A phenylalanine on a strand of the target, an RRM domain-containing protein from Laurasiatheria, lies beside a methionine-rich helix, and together they form the core of the site considered here. The binder is an 82-residue minibinder with three helices. All structures and changes in binding come from computational prediction, with nothing measured in the laboratory.

Target sequence: RPPDLPLEKPVPDYLPNYILFLNNLPEETNKMMLSMLFNQFPGFKEVHLVPGRHDIAFVEFENDGQARAARDALQGFKITPSHAMKITYAKK

Starting binder sequence: GIPKELLDELRFLRRELLKSKDLDEFMKVVKRIRKVLRRIMKEAEKSGEKDIVEAVRERLKGMREARRVYRKLRRAAAAAAQ

Predicted structure:
Amino acid sequence: RPPDLPLEKPVPDYLPNYILFLNNLPEETNKMMLSMLFNQFPGFKEVHLVPGRHDIAFVEFENDGQARAARDALQGFKITPSHAMKITYAKK
Amino acid sequence: GIPKELLDELRFLRRELLKSKDLDEFMKVVKRIRKVLRRIMKEAEKSGEKDIVEAVRERLKGMREARRVYRKLRRAAAAAAQ
Repeated sequence: RPPDLPLEKPVPDYLPNYILFLNNLPEETNKMMLSMLFNQFPGFKEVHLVPGRHDIAFVEFENDGQARAARDALQGFKITPSHAMKITYAKK
Repeated sequence: GIPKELLDELRFLRRELLKSKDLDEFMKVVKRIRKVLRRIMKEAEKSGEKDIVEAVRERLKGMREARRVYRKLRRAAAAAAQ
């Protein structure tokens, strides 16, 4: 008999992607600050803010390997003491 | 041309950015980078390298905006702690 699925919701099962999804951003975060953080990684292209949602953003890279490297390096980066950035792959 | 020492200092500071674990540490390094970039822009102006001057000017503009956001974040964090 197959095991039951976990009761907790898993992270969405998206394929590795050249676009990252940022979460848990403090209210005053802007595109230029995020761009400065991500521009230190090869292949960074652009930050995209979402109108009406200050807590999220998307970051585009040239390819998925470069995006993975940035995701791993900045995972949990503290923008403020109470806001550690959460990074996942975006839905294609 | 741009003195090698300035380019070496910029390279060192960019490596220091990669070591940062929070925005406070990151912005301390950014402050040092801004000083080096201003010196690079001055040298590029002396040598007539207009494309470098423009690229550096745009970089400094972005860093100034990021600093304003950082200050707002710090003020908001301080107010919430009271």

The phenylalanine is target F77, and the helix carries target M32, M33, M36 and Q40. Replacements are always in the binder. Each variant is built on and compared with the reference, the best design up to that point, which is initially the starting binder.

## Variant 1

In L18I + K21L + L73Q, the original L18 lies against target Q40 and F41, K21 forms a backbone hydrogen bond with target K78, and L73 touches target P26, E28 and T80. The variant is predicted to grip the target far less firmly than the reference. No reliable pose emerges, so the loss cannot be traced to one replacement.

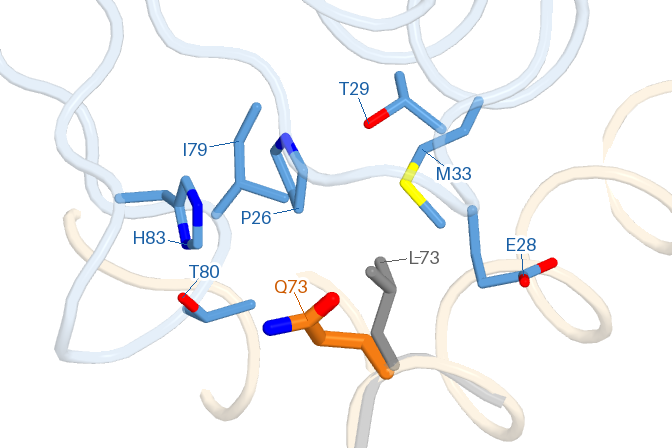
L73Q laid onto the earlier pose near target P26, E28 and T80, with the old side chain gray, the new one orange and target residues blue. Here and below, any dashes link polar atoms that lie close in one sampled model; the description keeps to bonds found in a majority of the models.

## Variant 2

L73I alone alters the leucine resting on target P26, E28 and T80. Relative to the reference, it weakens the predicted association. The binder's placement is uncertain, but isoleucine branches closer to the backbone and may fit these surroundings less well.

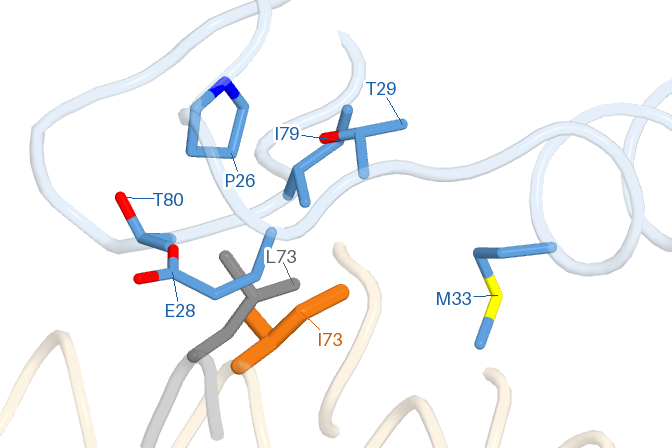
L73I near target P26, E28 and T80.

## Variant 3

L18K + D22N + E49S changes the leucine against target Q40 and F41, an aspartate touching target K78, and a loop glutamate with no lasting contact. The set greatly weakens modelled binding and leaves no dependable pose. Removing a negative charge beside target K78 may contribute.

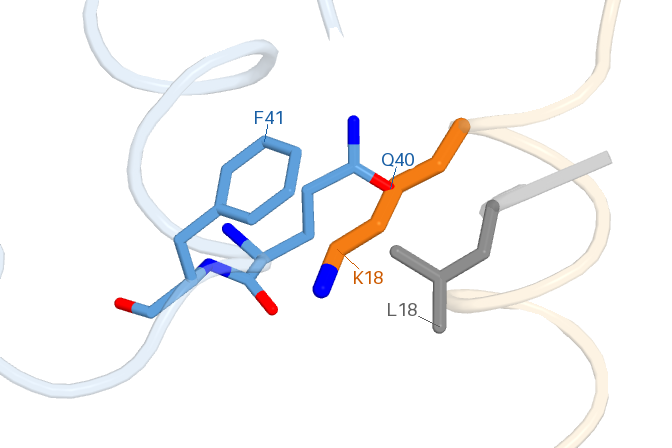
L18K laid onto the earlier pose beside target Q40 and F41.

## Variant 4

L18F + M63F + L73I replaces residues that touch target Q40 and F41, target M36, and target P26, E28 and T80, respectively. The result is weaker predicted binding, with the pose unresolved. L73I is already unfavorable alone in this background, so the phenylalanines need not be responsible.

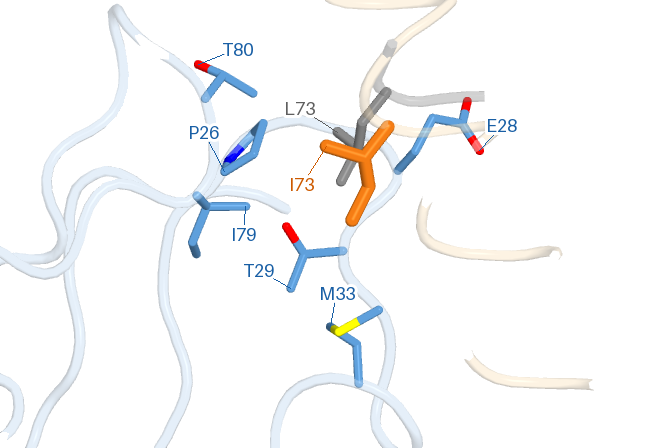
L73I with target P26, E28, M33 and T80.

## Variant 5

E65N + Y70V alters two residues of helix 3: E65 rests on target M32, and Y70 only grazes target M33. For predicted binding, the pair is strongly detrimental. No trustworthy pose is available, although both new side chains suit a helix relatively poorly and might unsettle it.

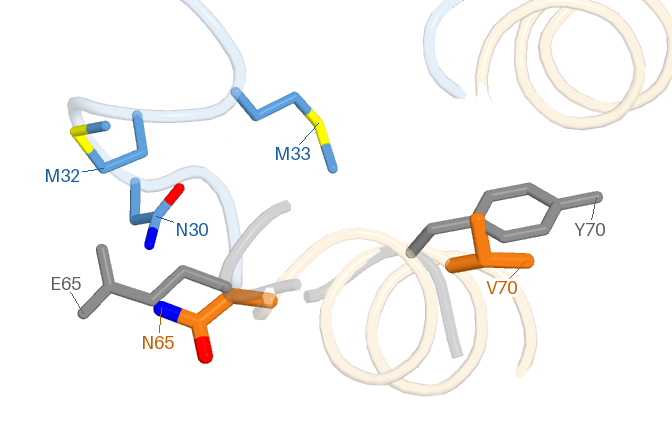
E65N + Y70V laid onto the earlier pose near target N30, M32 and M33.

## Variant 6

In L17E + L18Y + F26S, L17 brushes target Q40, L18 meets target Q40 and F41, and F26 sits against target M36, L37 and F77. This binder is expected to hold the target much less firmly. Its pose is undetermined, but exchanging an aromatic ring for a small polar serine plausibly leaves the hydrophobic center of the site uncovered.

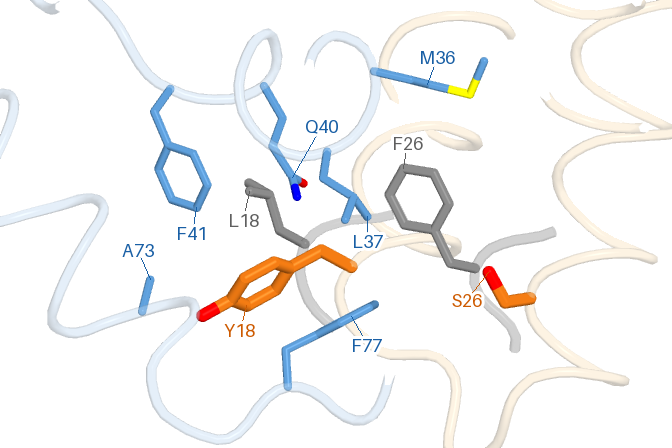
L18Y + F26S laid onto the earlier pose among target M36, L37, Q40, F41 and F77.

## Variant 7

L18R + M63I + V69Q replaces the leucine at target Q40 and F41, the methionine on target M36, and a valine against target N30 and M33. The combination strengthens the predicted association and becomes the reference. Q69 hydrogen-bonds to target N30, while R18 and I63 only skim target Q40 and M36, respectively. Pairing an amide with this polar loop residue is the likeliest source of the gain, though it is not tested separately.

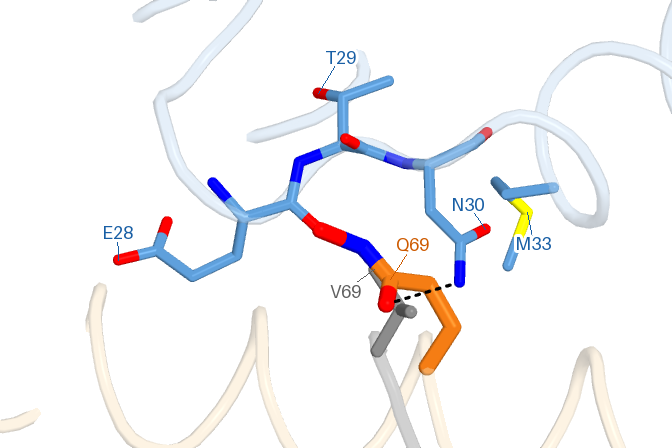
V69Q beside target E28, T29, N30 and M33.

## Variant 8

L23W + E65V + Y70W involves the leucine on target M33, F77 and I79, the glutamate on target M32, and the tyrosine grazing target M33. Together they weaken modelled binding. W23 keeps the same partners and the backbone hydrogen bond to target K78, V65 still meets target M32, and W70 makes no persistent contact. Binder L17 and L73 even gain contacts with target Q40 and M33, respectively, so the contacts do not explain the decline.

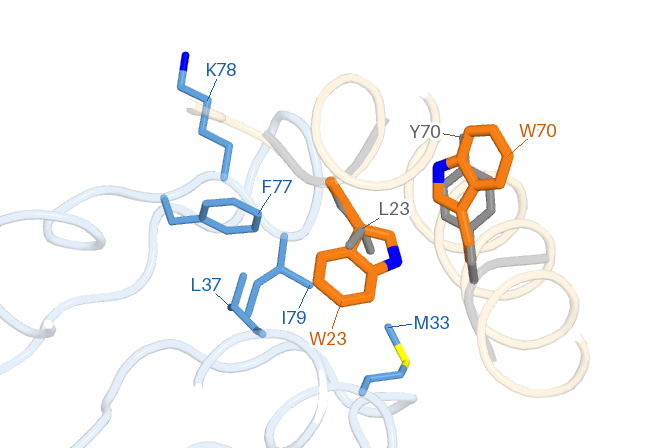
L23W + Y70W near target M33, L37, F77, K78 and I79.

## Variant 9

L17A + A77E changes a leucine that brushes target Q40 and an alanine with no stable contact. The pair produces tighter predicted binding and is carried forward. A17 settles against target Q40, and E77 reaches target P81. Binder R14 and R18 also gain hydrogen bonds to the backbone of target N39 and Q40, respectively. A smaller residue at 17 may let helix 1 approach more closely, while the longer one at 77 extends the interface.

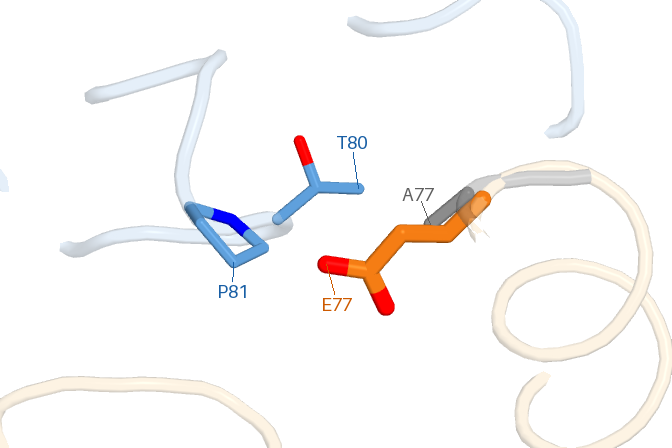
A77E beside target T80 and P81.

## Variant 10

In M27V + E65K + E77K, M27 has no regular partner, E65 touches target M32, and E77 touches target P81. The set is highly detrimental to computed binding, and no credible pose remains. Two charge reversals in the already basic helix 3 could add repulsion within the binder.

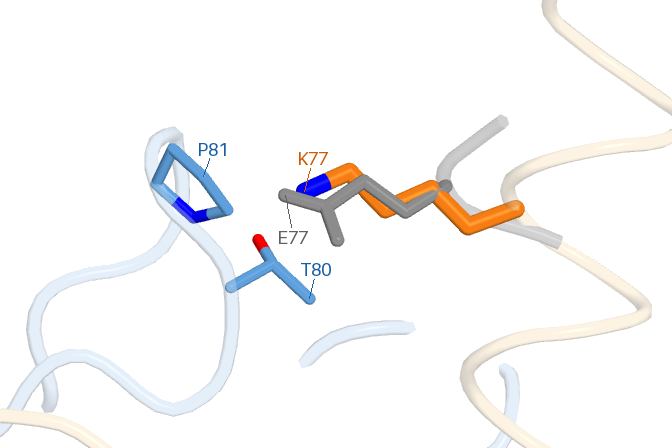
E77K near target T80 and P81.

## Variant 11

R18S + S20D replaces an arginine that hydrogen-bonds to the target Q40 backbone and lies against Q40 and F41, plus a serine grazing target F77. The predicted grip is far weaker than that of the reference. The pose is uncertain, but serine lacks the reach of arginine, and aspartate would bring a charge near a hydrophobic ring.

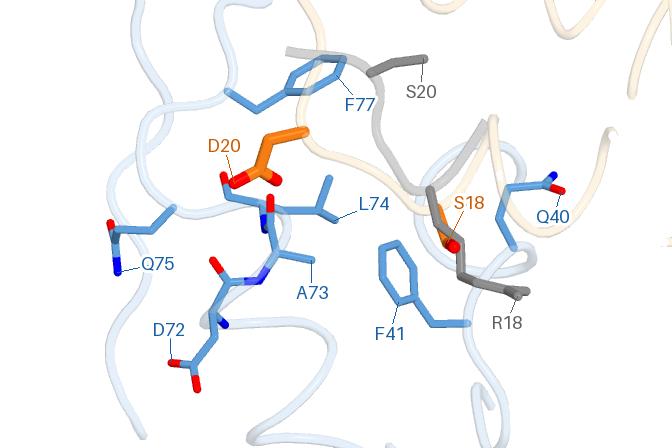
R18S + S20D laid onto the earlier pose near target Q40, F41 and F77.

## Variant 12

L73I is applied alone to the present reference, in which the leucine touches target P26 and E28. It strengthens the predicted association and is retained. I73 touches only target E28, so the contacts offer no explanation. The same replacement is unfavorable in variant 2, which suggests that its effect depends on the intervening changes, perhaps those at binder positions 69 and 77, each a helical turn away.

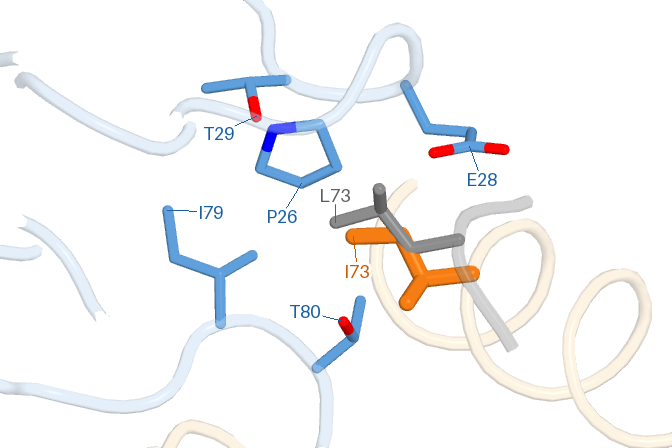
L73I among target P26, E28, T29, I79 and T80.

## Variant 13

In E65D + Q69Y + E77D, E65 rests on target M32, Q69 hydrogen-bonds to target N30 and the E28 backbone, and E77 touches target T80 and P81. These replacements weaken modelled binding. Y69 spreads over target E28, T29, N30 and M33 but makes neither hydrogen bond. D65 keeps its contact, while the shorter D77 hardly reaches target P81. Broader packing at 69 apparently does not offset the lost bonds and reach.

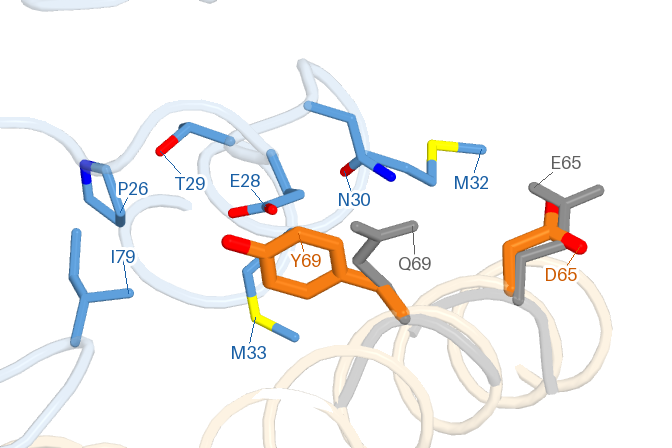
Q69Y + E65D near target E28, T29, N30, M32 and M33.

## Variant 14

R18K + D22N + I73L changes the arginine on target Q40 and F41, the aspartate on target K78, and the isoleucine on target E28. The outcome is weaker predicted binding. N22 and L73 keep those partners, but K18 loses target F41, and the contacts of binder R14 with target N39 and binder A17 with target Q40 disappear. Lysine may anchor helix 1 less well, although undoing L73I could itself account for the decline.

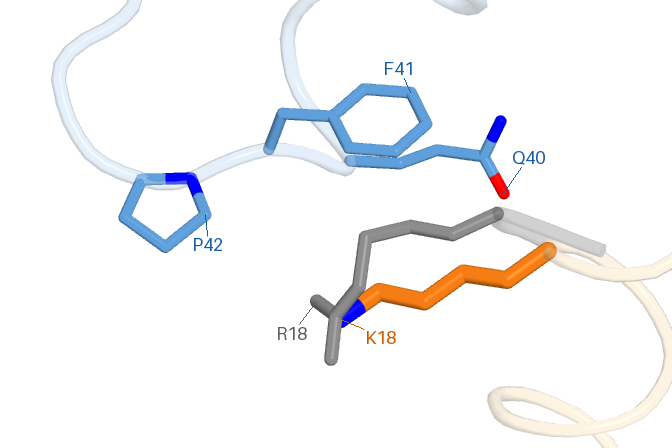
R18K beside target Q40, F41 and P42.

## Variant 15

F12K replaces a helix 1 phenylalanine that makes no sustained contact with the target. For predicted binding it is essentially neutral, and the reference stands. K12 has no steady partner either, which probably explains why so large a chemical change is tolerated.

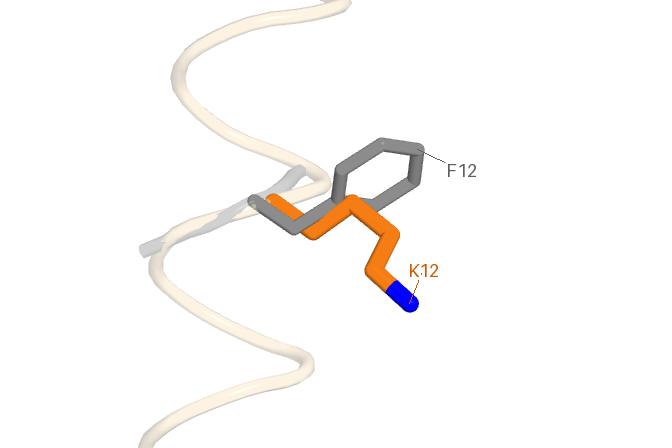
F12K, with no target residue close enough to be drawn.

## Variant 16

F12K + V56A + A66F alters two residues without lasting target contacts and an alanine resting on target M36. This binder is predicted to grip more firmly and becomes the reference. F66 covers target M32, M33 and M36, whose flexible, nonpolar side chains suit an aromatic ring. Binder I73 gains target M33, and binder R74 hydrogen-bonds to the target I79 backbone. Since F12K alone is neutral and A56 makes no steady contact, A66F is the probable cause, though an indirect effect of V56A remains possible.

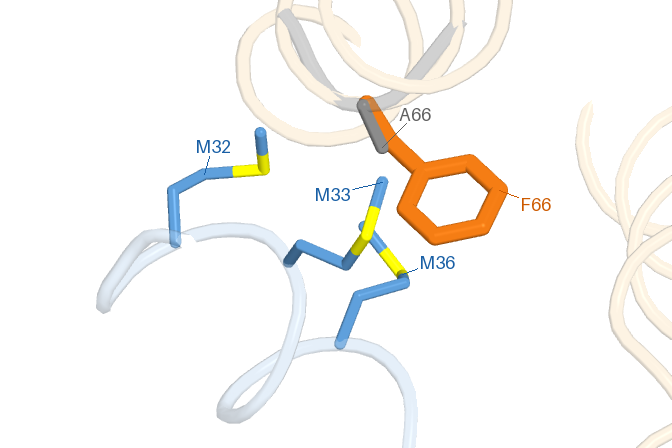
A66F against target M32, M33 and M36.

## Variant 17

In R18I + A76F + E77I, R18 bonds to the target Q40 backbone and touches Q40, F41 and P42, while A76 meets target E28 and E77 meets target P81. The replacements sharply weaken the predicted association, and no reliable pose is found. The isoleucine side chain cannot donate a hydrogen bond at 18, and a ring at 76 might crowd target E28.

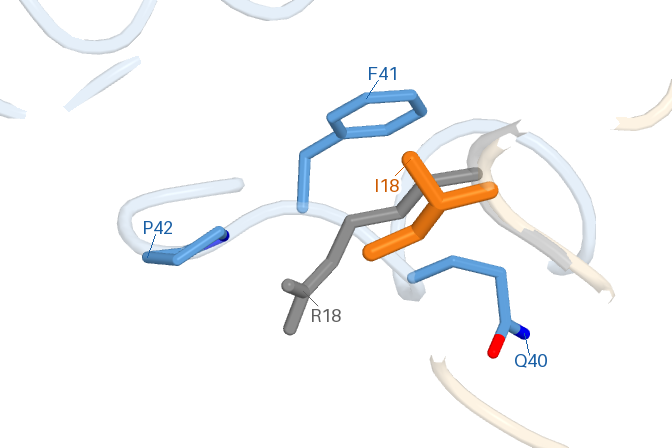
R18I near target Q40, F41 and P42.

## Variant 18

R14K + E65V + Q69M replaces the arginine bonded to the target N39 backbone, the glutamate on target M32, and the glutamine bonded to target E28 and N30. The set greatly weakens computed binding. K14 merely brushes target N39 and Q40, M69 touches target N30 without a hydrogen bond, and V65 stays on target M32. Binder F66 loses target M32, and binder R74 loses its bond to target I79. Losing polar anchors on both sides of the site probably explains the size of the drop.

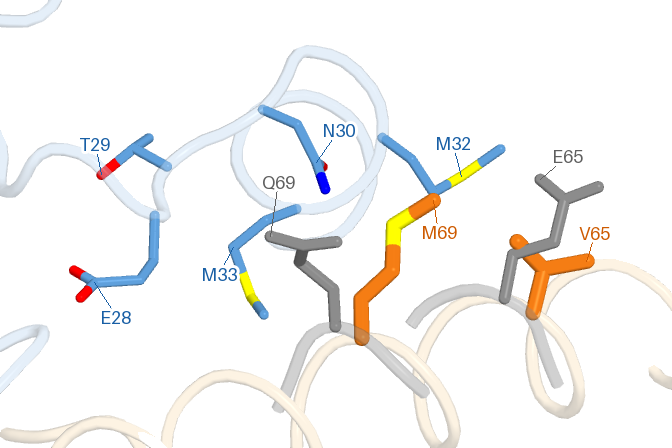
Q69M + E65V near target E28, N30, M32 and M33.

## Variant 19

R18K + S20T + F66A changes the arginine on target Q40, F41 and P42, the serine grazing target F77, and the ring over the three target methionines. The result is weaker modelled binding. K18 still bonds to target Q40 but loses F41 and P42, T20 remains marginal, and A66 reaches only target M36. Binder I73 trades target M33 for I79, and binder R14 and A17 lose their contacts, as in variant 14. Reduced coverage at both 18 and 66 likely contributes.

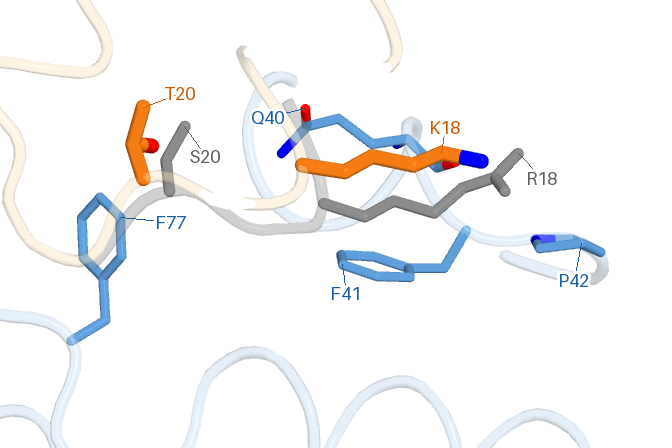
R18K + S20T beside target Q40, F41, P42 and F77.

## What the predictions favor

The best design overall is variant 16, which carries F12K + L17A + L18R + V56A + M63I + A66F + V69Q + L73I + A77E. It has a confidently modelled interface and is predicted to bind far better than the starting binder.

Final binder sequence: GIPKELLDELRKLRREARKSKDLDEFMKVVKRIRKVLRRIMKEAEKSGEKDIVEAARERLKGIREFRRQYRKIRRAEAAAAQ

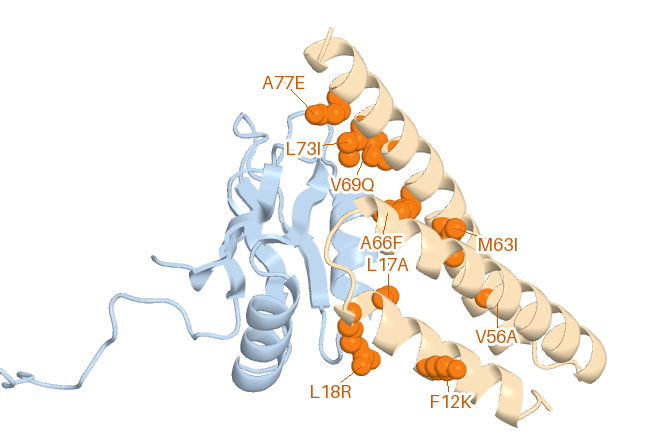
The final complex, with the target pale blue, the binder pale orange and side chains that differ from the start as orange spheres.

The predictions favor a hydrophobic center. Binder L23 and F26 cover target F77, I79, M36 and L37, and an aromatic ring at binder 66 spans target M32, M33 and M36. Beside them, the backbones of binder K21 and L23 pair with that of target K78.

At the edges, the models favor long polar side chains: arginines at binder 14 and 18 for the backbone of target N39 and Q40, glutamine at 69 for target E28 and N30, and arginine at 74 for the target I79 backbone. A small residue at binder 17 and a glutamate at 77 that reaches target P81 complete the pattern. Isoleucine at 73 is favored only in the later background.

The changes to avoid, on these predictions, are shrinking binder F26 or F66, exchanging R14 or R18 even for lysine, giving up the hydrogen bonds of Q69, and replacing E65. Each appears only alongside other replacements, so its individual cost remains an inference.